Student: The target is PTS ascorbate transporter subunit IIB from Agrococcus.

Target sequence: MRIVTVCGAGVGTSAILATTVRRALARLDVEAEVAASSTDDVARDAADAQLVLTTPEWFTRVRAEAGTAHVAVVDRIMDLEAVTSVLEREL

Starting minibinder: SSSSFSAEEAEEYVEMYEEYSSIIKKMEEERKNNGSVSDAEYRAALRAFEEFLEEYLRKMAEQ

Here is the predicted structure of the unmutated complex.
Amino acid sequence: MRIVTVCGAGVGTSAILATTVRRALARLDVEAEVAASSTDDVARDAADAQLVLTTPEWFTRVRAEAGTAHVAVVDRIMDLEAVTSVLEREL
Amino acid sequence: SSSSFSAEEAEEYVEMYEEYSSIIKKMEEERKNNGSVSDAEYRAALRAFEEFLEEYLRKMAEQ
């Protein structure tokens, strides 16, 4: 399973969200590859992903470019409890 | 919720603080050195970090 995070034009904030996602996956005891991407690279990086996580600001752009991946939104990129809840629903 | 704050939760928050701080420091360097991180992206990361710290301090104060 491959999960991609996108929440900016660069990979900085996406890397922050990827860190939160990795901790959430550990809480759920789920094995997945997590990769941080950007709005410019999401079409490439999410081509073989099952799930893309993004934020409300970037959702419309990310959904348009994520291909067949399921796209879900998190409100706060450092909110471990909220990200865990999103993953519980989407996985 | 006004749930309590355990030693394990405190340890987890400290580890998260260290990880997020490291990423933010790298973002600051990249913003200054080559512009691969915009001012807006860096400020968004700082705002998120402030929210993280406020939640941690709120949990401590409620116990």
């Amino acid at each position: 399973m491959r999960i991609v995070t996108v929440c900016g034009a660069g990979v900085g904030t996406s890397a922050i969200l990827a860190t939160t996602v990795r901790r959430a996956l550990a809480r759920l005891d789920v094995e997945a590859e997590v990769a941080a991407s950007s709005t410019d690279d999401v079409a490439r990086d999410a081509a073989d992903a099952q799930l893309v996580l993004t934020t409300p600001e970037w959702f419309t752009r990310v959904r348009a470019e994520a291909g067949t991946a399921h796209v879900a939104v998190v409100d706060r990129i450092m909110d471990l409890e909220a990200v865990t809840s999103v993953l519980e629903r989407e996985l | 919720s006004s749930s309590s704050f355990s030693a394990e939760e405190a340890e987890e928050y400290v580890e998260m603080y260290e990880e997020y701080s490291s990423i933010i420091k790298k973002m600051e360097e990249e913003r200054k050195n080559n512009g691969s991180v915009s001012d807006a992206e860096y400020r968004a990361a700082l705002r998120a970090f402030e929210e993280f710290l406020e939640e941690y301090l709120r949990k401590m104060a409620e116990q």

Tutor: All structures and outcomes here are computed predictions rather than measurements.

Student: How do S3R and L53K change binding?

Tutor: They boost predicted binding, making this variant the incumbent, the design to beat. Neither binder position steadily touches the target before or after, so the contacts don't explain the gain.

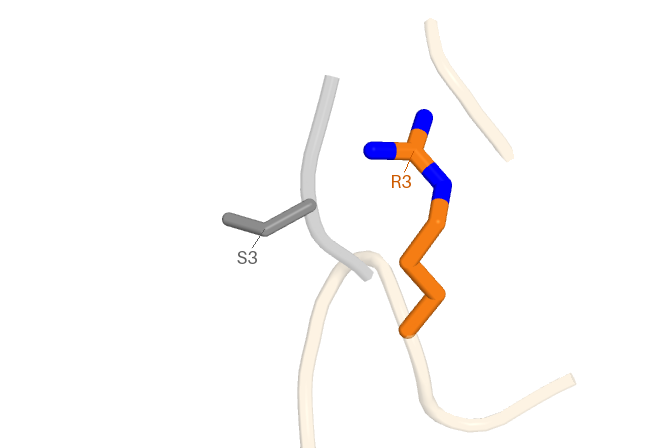
S3R with the old binder laid onto the new pose and no target residue near enough to draw; close-ups show old side chains gray, new ones orange and target residues blue. Here and below, any dashes link polar atoms that lie close in one sampled model; some don't hold up in repeat predictions, and the text doesn't count them.

Student: What consequence do E12W, M16V and F49W have?

Tutor: Predicted binding becomes weaker, so they are dropped. On the binder's first helix, W12 lies against target R23, R27 and L80 but gives up glutamate's salt bridge to R27, a plausible cost. Binder V16 and W49 keep their predecessors' partners.

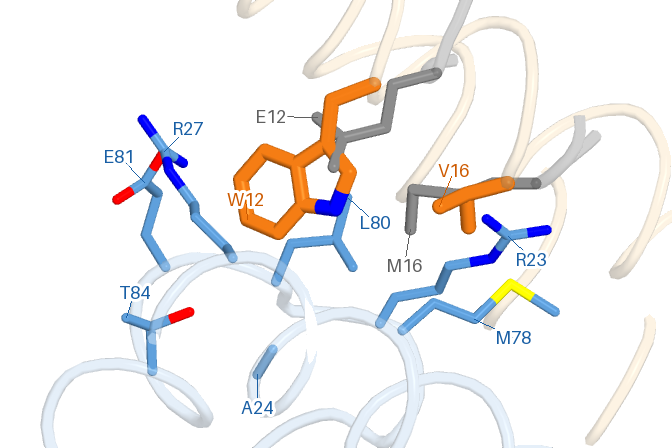
E12W and M16V near target R23, R27, M78 and L80.

Student: What's the likely effect of A10M, M16L and F49L?

Tutor: Likely no real change, and the incumbent stays. Binder L16 keeps target R23 but loses L80, while binder E12 picks up packing against both. Leucine replaces phenylalanine against target M78, and binder position 10 stays off the interface.

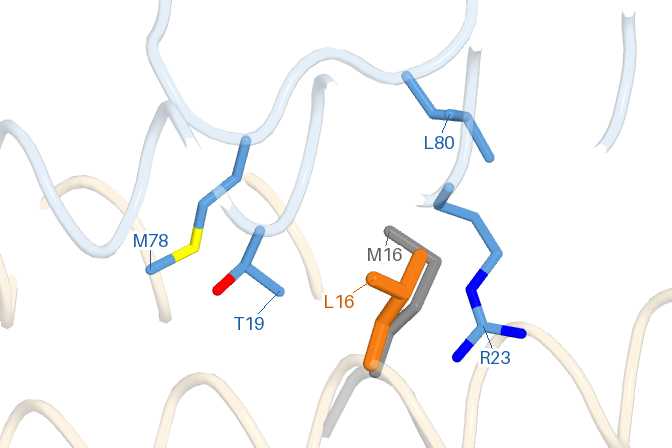
M16L near target T19, R23, M78 and L80.

Student: How do E19I, E41N and A48R affect binding?

Tutor: They sharply erode predicted binding, leaving no reliable pose. In the incumbent, E19 pairs with target R23, E41 hydrogen-bonds to target T13, and A48 rests on the target's nonpolar I77 and M78. Removing the acids or putting a charge on that patch could each hurt.

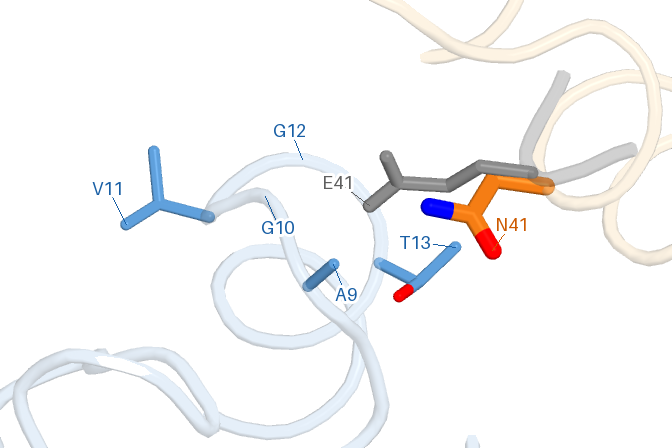
E41N beside target A9 through T13.

Student: What follows from Y13H and K26R?

Tutor: Predicted binding is about unchanged, and neither is kept. Both sit on the binder's first helix without steady target contact, before or after.

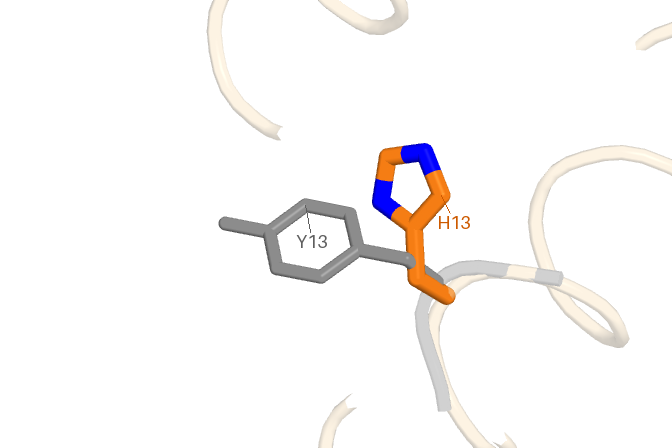
Y13H, with no target residue near enough to draw.

Student: What's the likely effect of Y20L, I24E and A48G?

Tutor: Likely a large loss, with no dependable model of the complex. The incumbent's Y20 packs against target I16, T19 and M78 and hydrogen-bonds to T20, a bond leucine cannot make. I24E adds charge near target I16 and M78, and A48G removes the methyl facing target I77 and M78. Any of these could contribute.

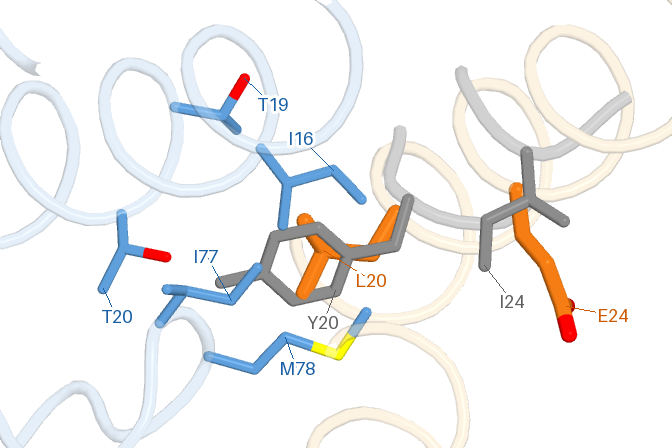
Y20L and I24E near target I16, T19, T20, I77 and M78.

Student: How do S6N, A48L and K59R change binding?

Tutor: They boost predicted binding, giving a new incumbent. On the binder's second helix, leucine may fill the space against target I77 and M78 better than alanine, though no change is isolated. Binder R59 preserves the salt bridge to target E81, and N6 makes no steady contact. Binder E12, E30 and E41 also gain packing against target L80, V11 and G8, respectively.

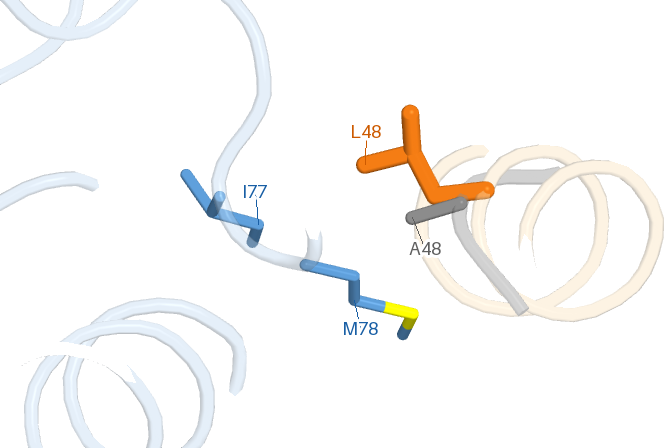
A48L beside target I77 and M78.

Student: What consequence do R3Y, M27S and E51D have?

Tutor: Predicted binding becomes far weaker, and the pose is uncertain. The incumbent's M27 covers target G12, whose lack of a side chain lets a long neighbor approach the backbone. Serine may not reach. Likewise, aspartate may be too short for binder E51's salt bridge to target R76. Binder R3 has no steady contact to lose here.

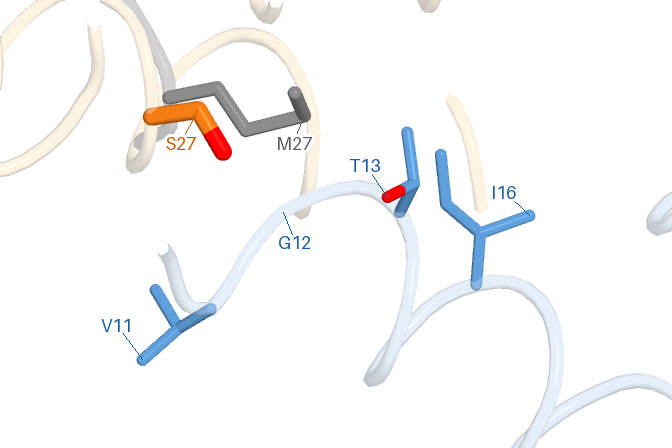
M27S near target V11, G12, T13 and I16.

Student: What's the likely effect of E12D and K26D?

Tutor: Likely a loss, so the incumbent stands. Binder D12 bridges to both target R23 and R27, but binder E19 loses its own bridge to R23, and packing at target V11 and G8 disappears. Binder D26 stays out of contact. An added salt bridge need not be a net gain.

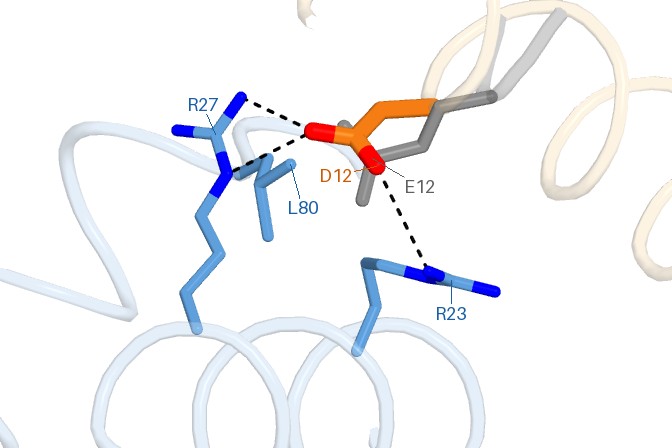
E12D beside target R23, R27 and L80.

Student: How do E12D, M16L and L48M affect binding?

Tutor: They boost predicted binding, and all are carried forward. Binder D12 again pairs with both arginines, L16 adds target T19 to R23 and L80, and flexible M48 retains target I77 and M78. Binder E9 does come near the like-charged target E81. E12D and M16L have both appeared without a gain, so methionine or the combination may be responsible.

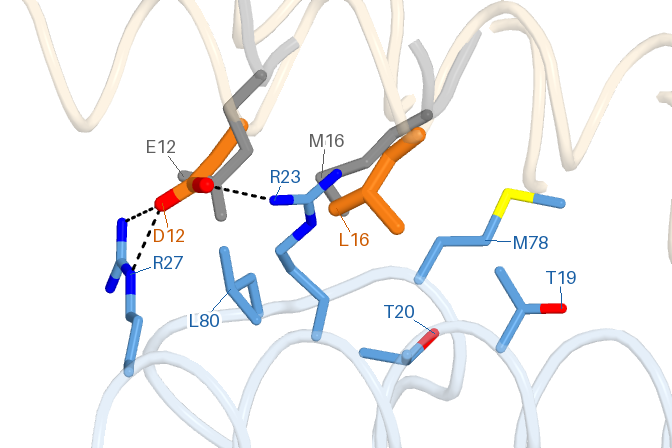
E12D and M16L near target T19, R23, R27 and L80.

Student: What follows from Y13R, M27N and E41N?

Tutor: Predicted binding becomes far weaker. Binder R13 gains packing on target L80 and a salt bridge to E81, but N27 only grazes target G12, and N41 only brushes T13. Gone are binder E41's hydrogen bonds to the target's A9 and T13 backbone and T13 side chain. A carboxylate suits backbone NH groups, so losing that anchor plausibly outweighs the new bridge.

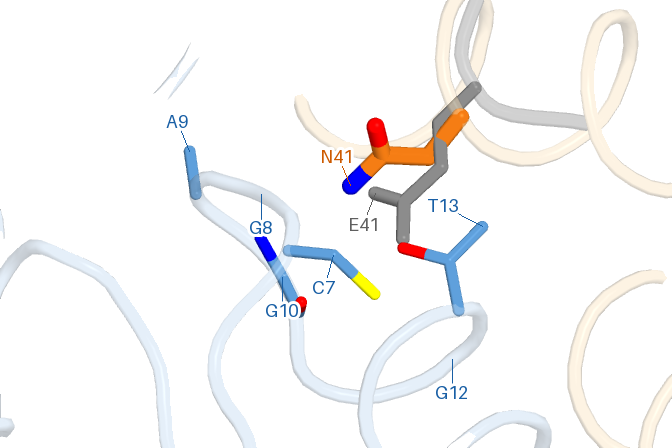
E41N near target G8, A9, G10, G12 and T13.

Student: What's the likely effect of E11A, D12E and F49L?

Tutor: Likely a gain, and this becomes the incumbent. The restored binder E12 gives up the bridge to target R23, keeps the one to R27, and lies along both arginines and L80. Binder L49 still meets target M78, A11 has no steady contact, and L16 loses target T19. Glutamate's longer reach may help, but the contacts don't settle it.

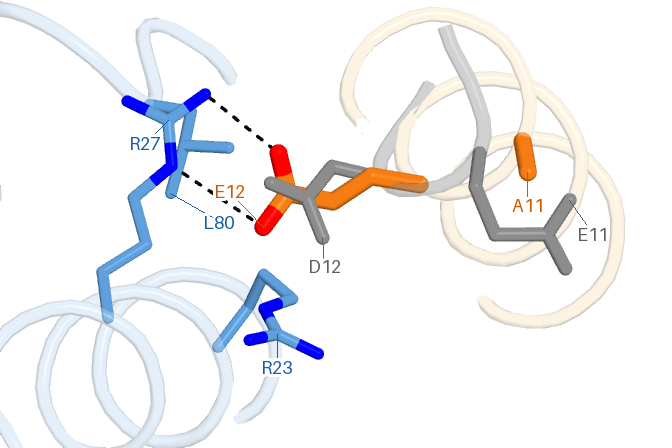
D12E and E11A near target R23, R27 and L80.

Student: How do Y13H, I24V and E30G change binding?

Tutor: They erode predicted binding and are discarded. Binder H13 loses tyrosine's faint contacts, V24 scarcely reaches target I16, and G30 abandons target V11. Binder E41 also loses its hydrogen bond to target A9. Since Y13H appeared earlier without harm, the other changes are likelier causes.

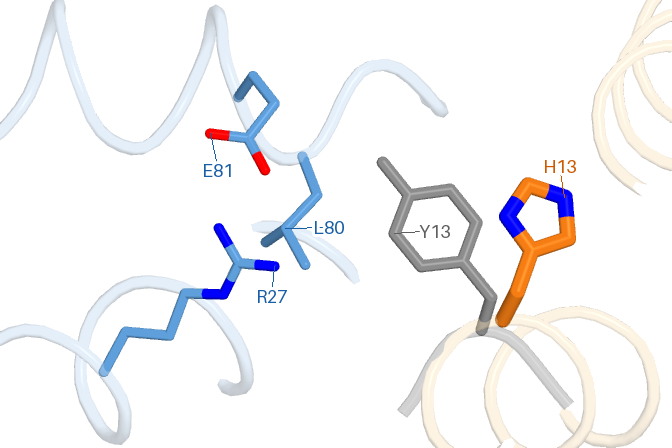
Y13H near target R27, L80 and E81.

Student: What consequence do I24L and E30F have?

Tutor: Predicted binding becomes weaker. Leucine matches isoleucine in size yet only skims target I16, suggesting that shape matters. Binder F30 fails to take over the contact with target V11, and binder E41 slips from target G8 and A9.

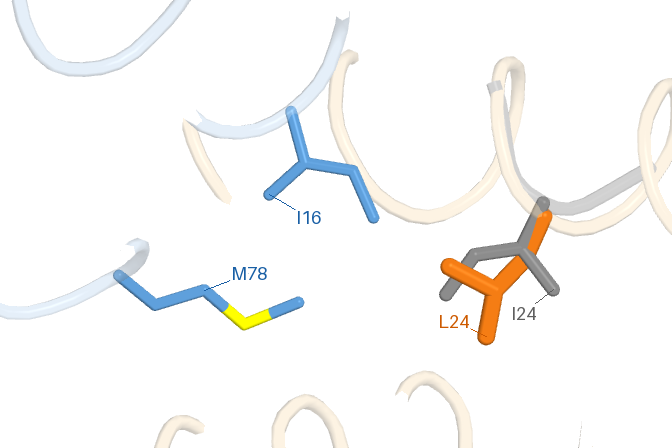
I24L beside target I16 and M78.

Student: What's the likely effect of E19D and E51F?

Tutor: Likely a large loss, with no trustworthy pose. In the incumbent, E19 rests against target T19, and E51 is only just within reach of target R76. Shortening one acid and removing the other might disturb packing or charge balance, but such modest contacts don't explain so large a drop.

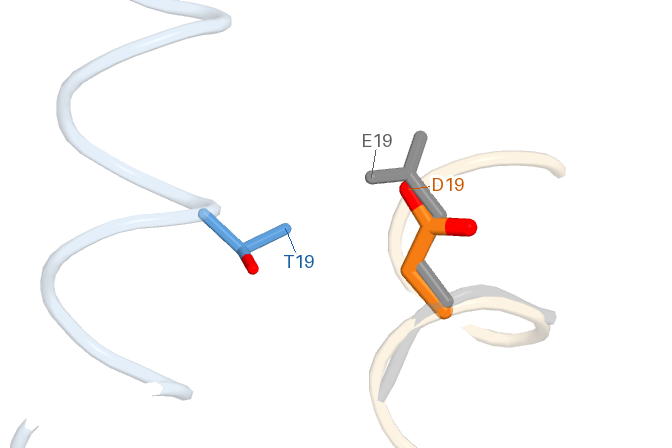
E19D beside target T19, with the variant laid onto the earlier design's pose.

Student: How do R3I, E12D and E41L affect binding?

Tutor: They erode predicted binding. Binder R3 bridges to target E81 in this incumbent, which isoleucine cannot do. Binder L41 still touches target T13 but makes none of glutamate's hydrogen bonds. Binder D12 regains its bridge to target R23, so the lost polar contacts seem the likelier cost.

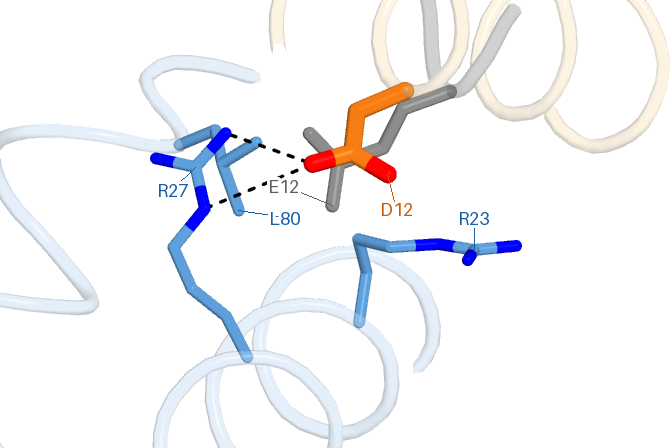
E12D near target R23, R27 and L80.

Student: What follows from E12A, Y20Q and F52I?

Tutor: Predicted binding becomes far weaker, and the binder cannot be placed with confidence. Alanine cannot pair with target R27, and the other changes remove the aromatic rings bearing on target M78. Glutamine can hydrogen-bond, but probably cannot replace tyrosine's broad face against target I16 and T19.

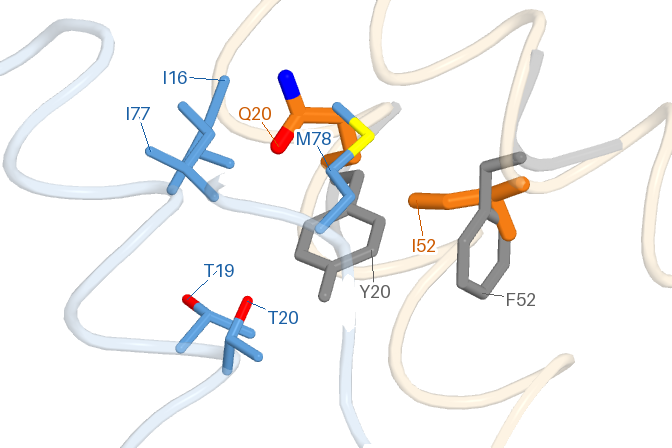
Y20Q and F52I near target I16, T19, T20, I77 and M78, with the variant laid onto the earlier design's pose.

Student: What's the likely effect of M27N, L49V and E51L?

Tutor: Likely a large loss, again without a reliable pose. The incumbent's M27 and L49 cover target G12 and M78, and both replacements are shorter, while E51L removes the acid near target R76. Every variant altering binder position 27 or 51 fares much worse, though always with other changes present.

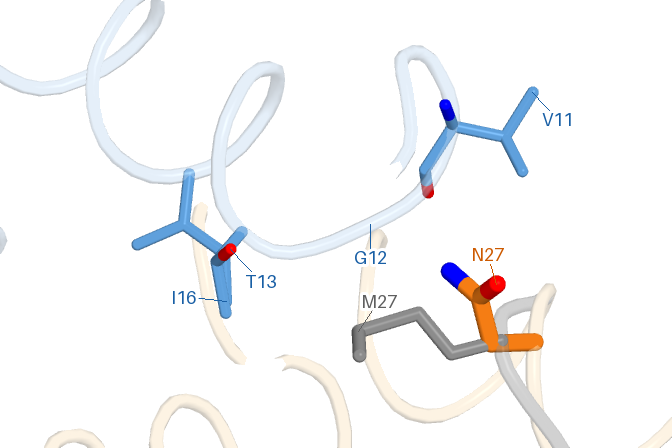
M27N near target V11, G12, T13 and I16, with the variant laid onto the earlier design's pose.

Student: Which design is best overall?

Tutor: The incumbent formed by E11A, D12E and F49L. It carries S3R, S6N, E11A, M16L, A48M, F49L, L53K and K59R relative to the start, and is predicted to bind far better, with a confidently modelled interface.

Its sequence: SSRSFNAEEAAEYVELYEEYSSIIKKMEEERKNNGSVSDAEYRAALRMLEEFKEEYLRRMAEQ

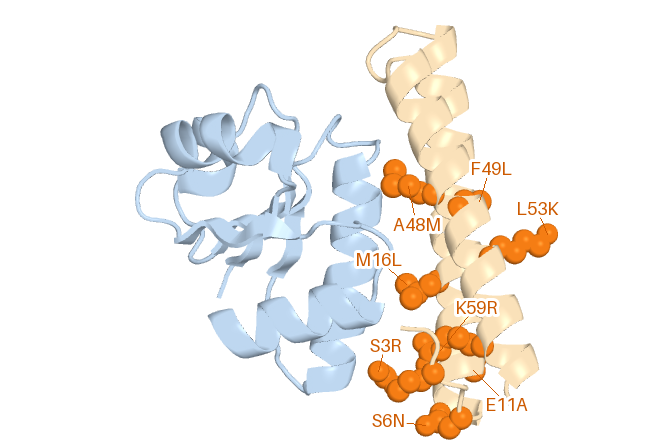
The whole final complex, with the target pale blue, the binder pale orange and side chains that differ from the start as orange spheres.

Student: What does this target want from a binder?

Tutor: The predictions favor a nonpolar core around target I16, I77 and M78. The binder supplies Y20, which also hydrogen-bonds to target T20, along with I23, I24, F52, methionine or leucine at 48, and leucine or phenylalanine at 49.

At the target's G8 to T13 stretch, they favor binder E41 as a hydrogen-bond acceptor, M27 over target G12, and E30 against target V11. Elsewhere they favor an acid at binder position 12 facing target R27, binder L16 against target R23 and L80, and binder R3 and R59 near target E81.

They argue against shrinking or charging the core, putting short polar residues at binder position 27, or replacing binder E19, E41 or E51. Because changes always come in groups, these preferences remain inferences rather than isolated effects.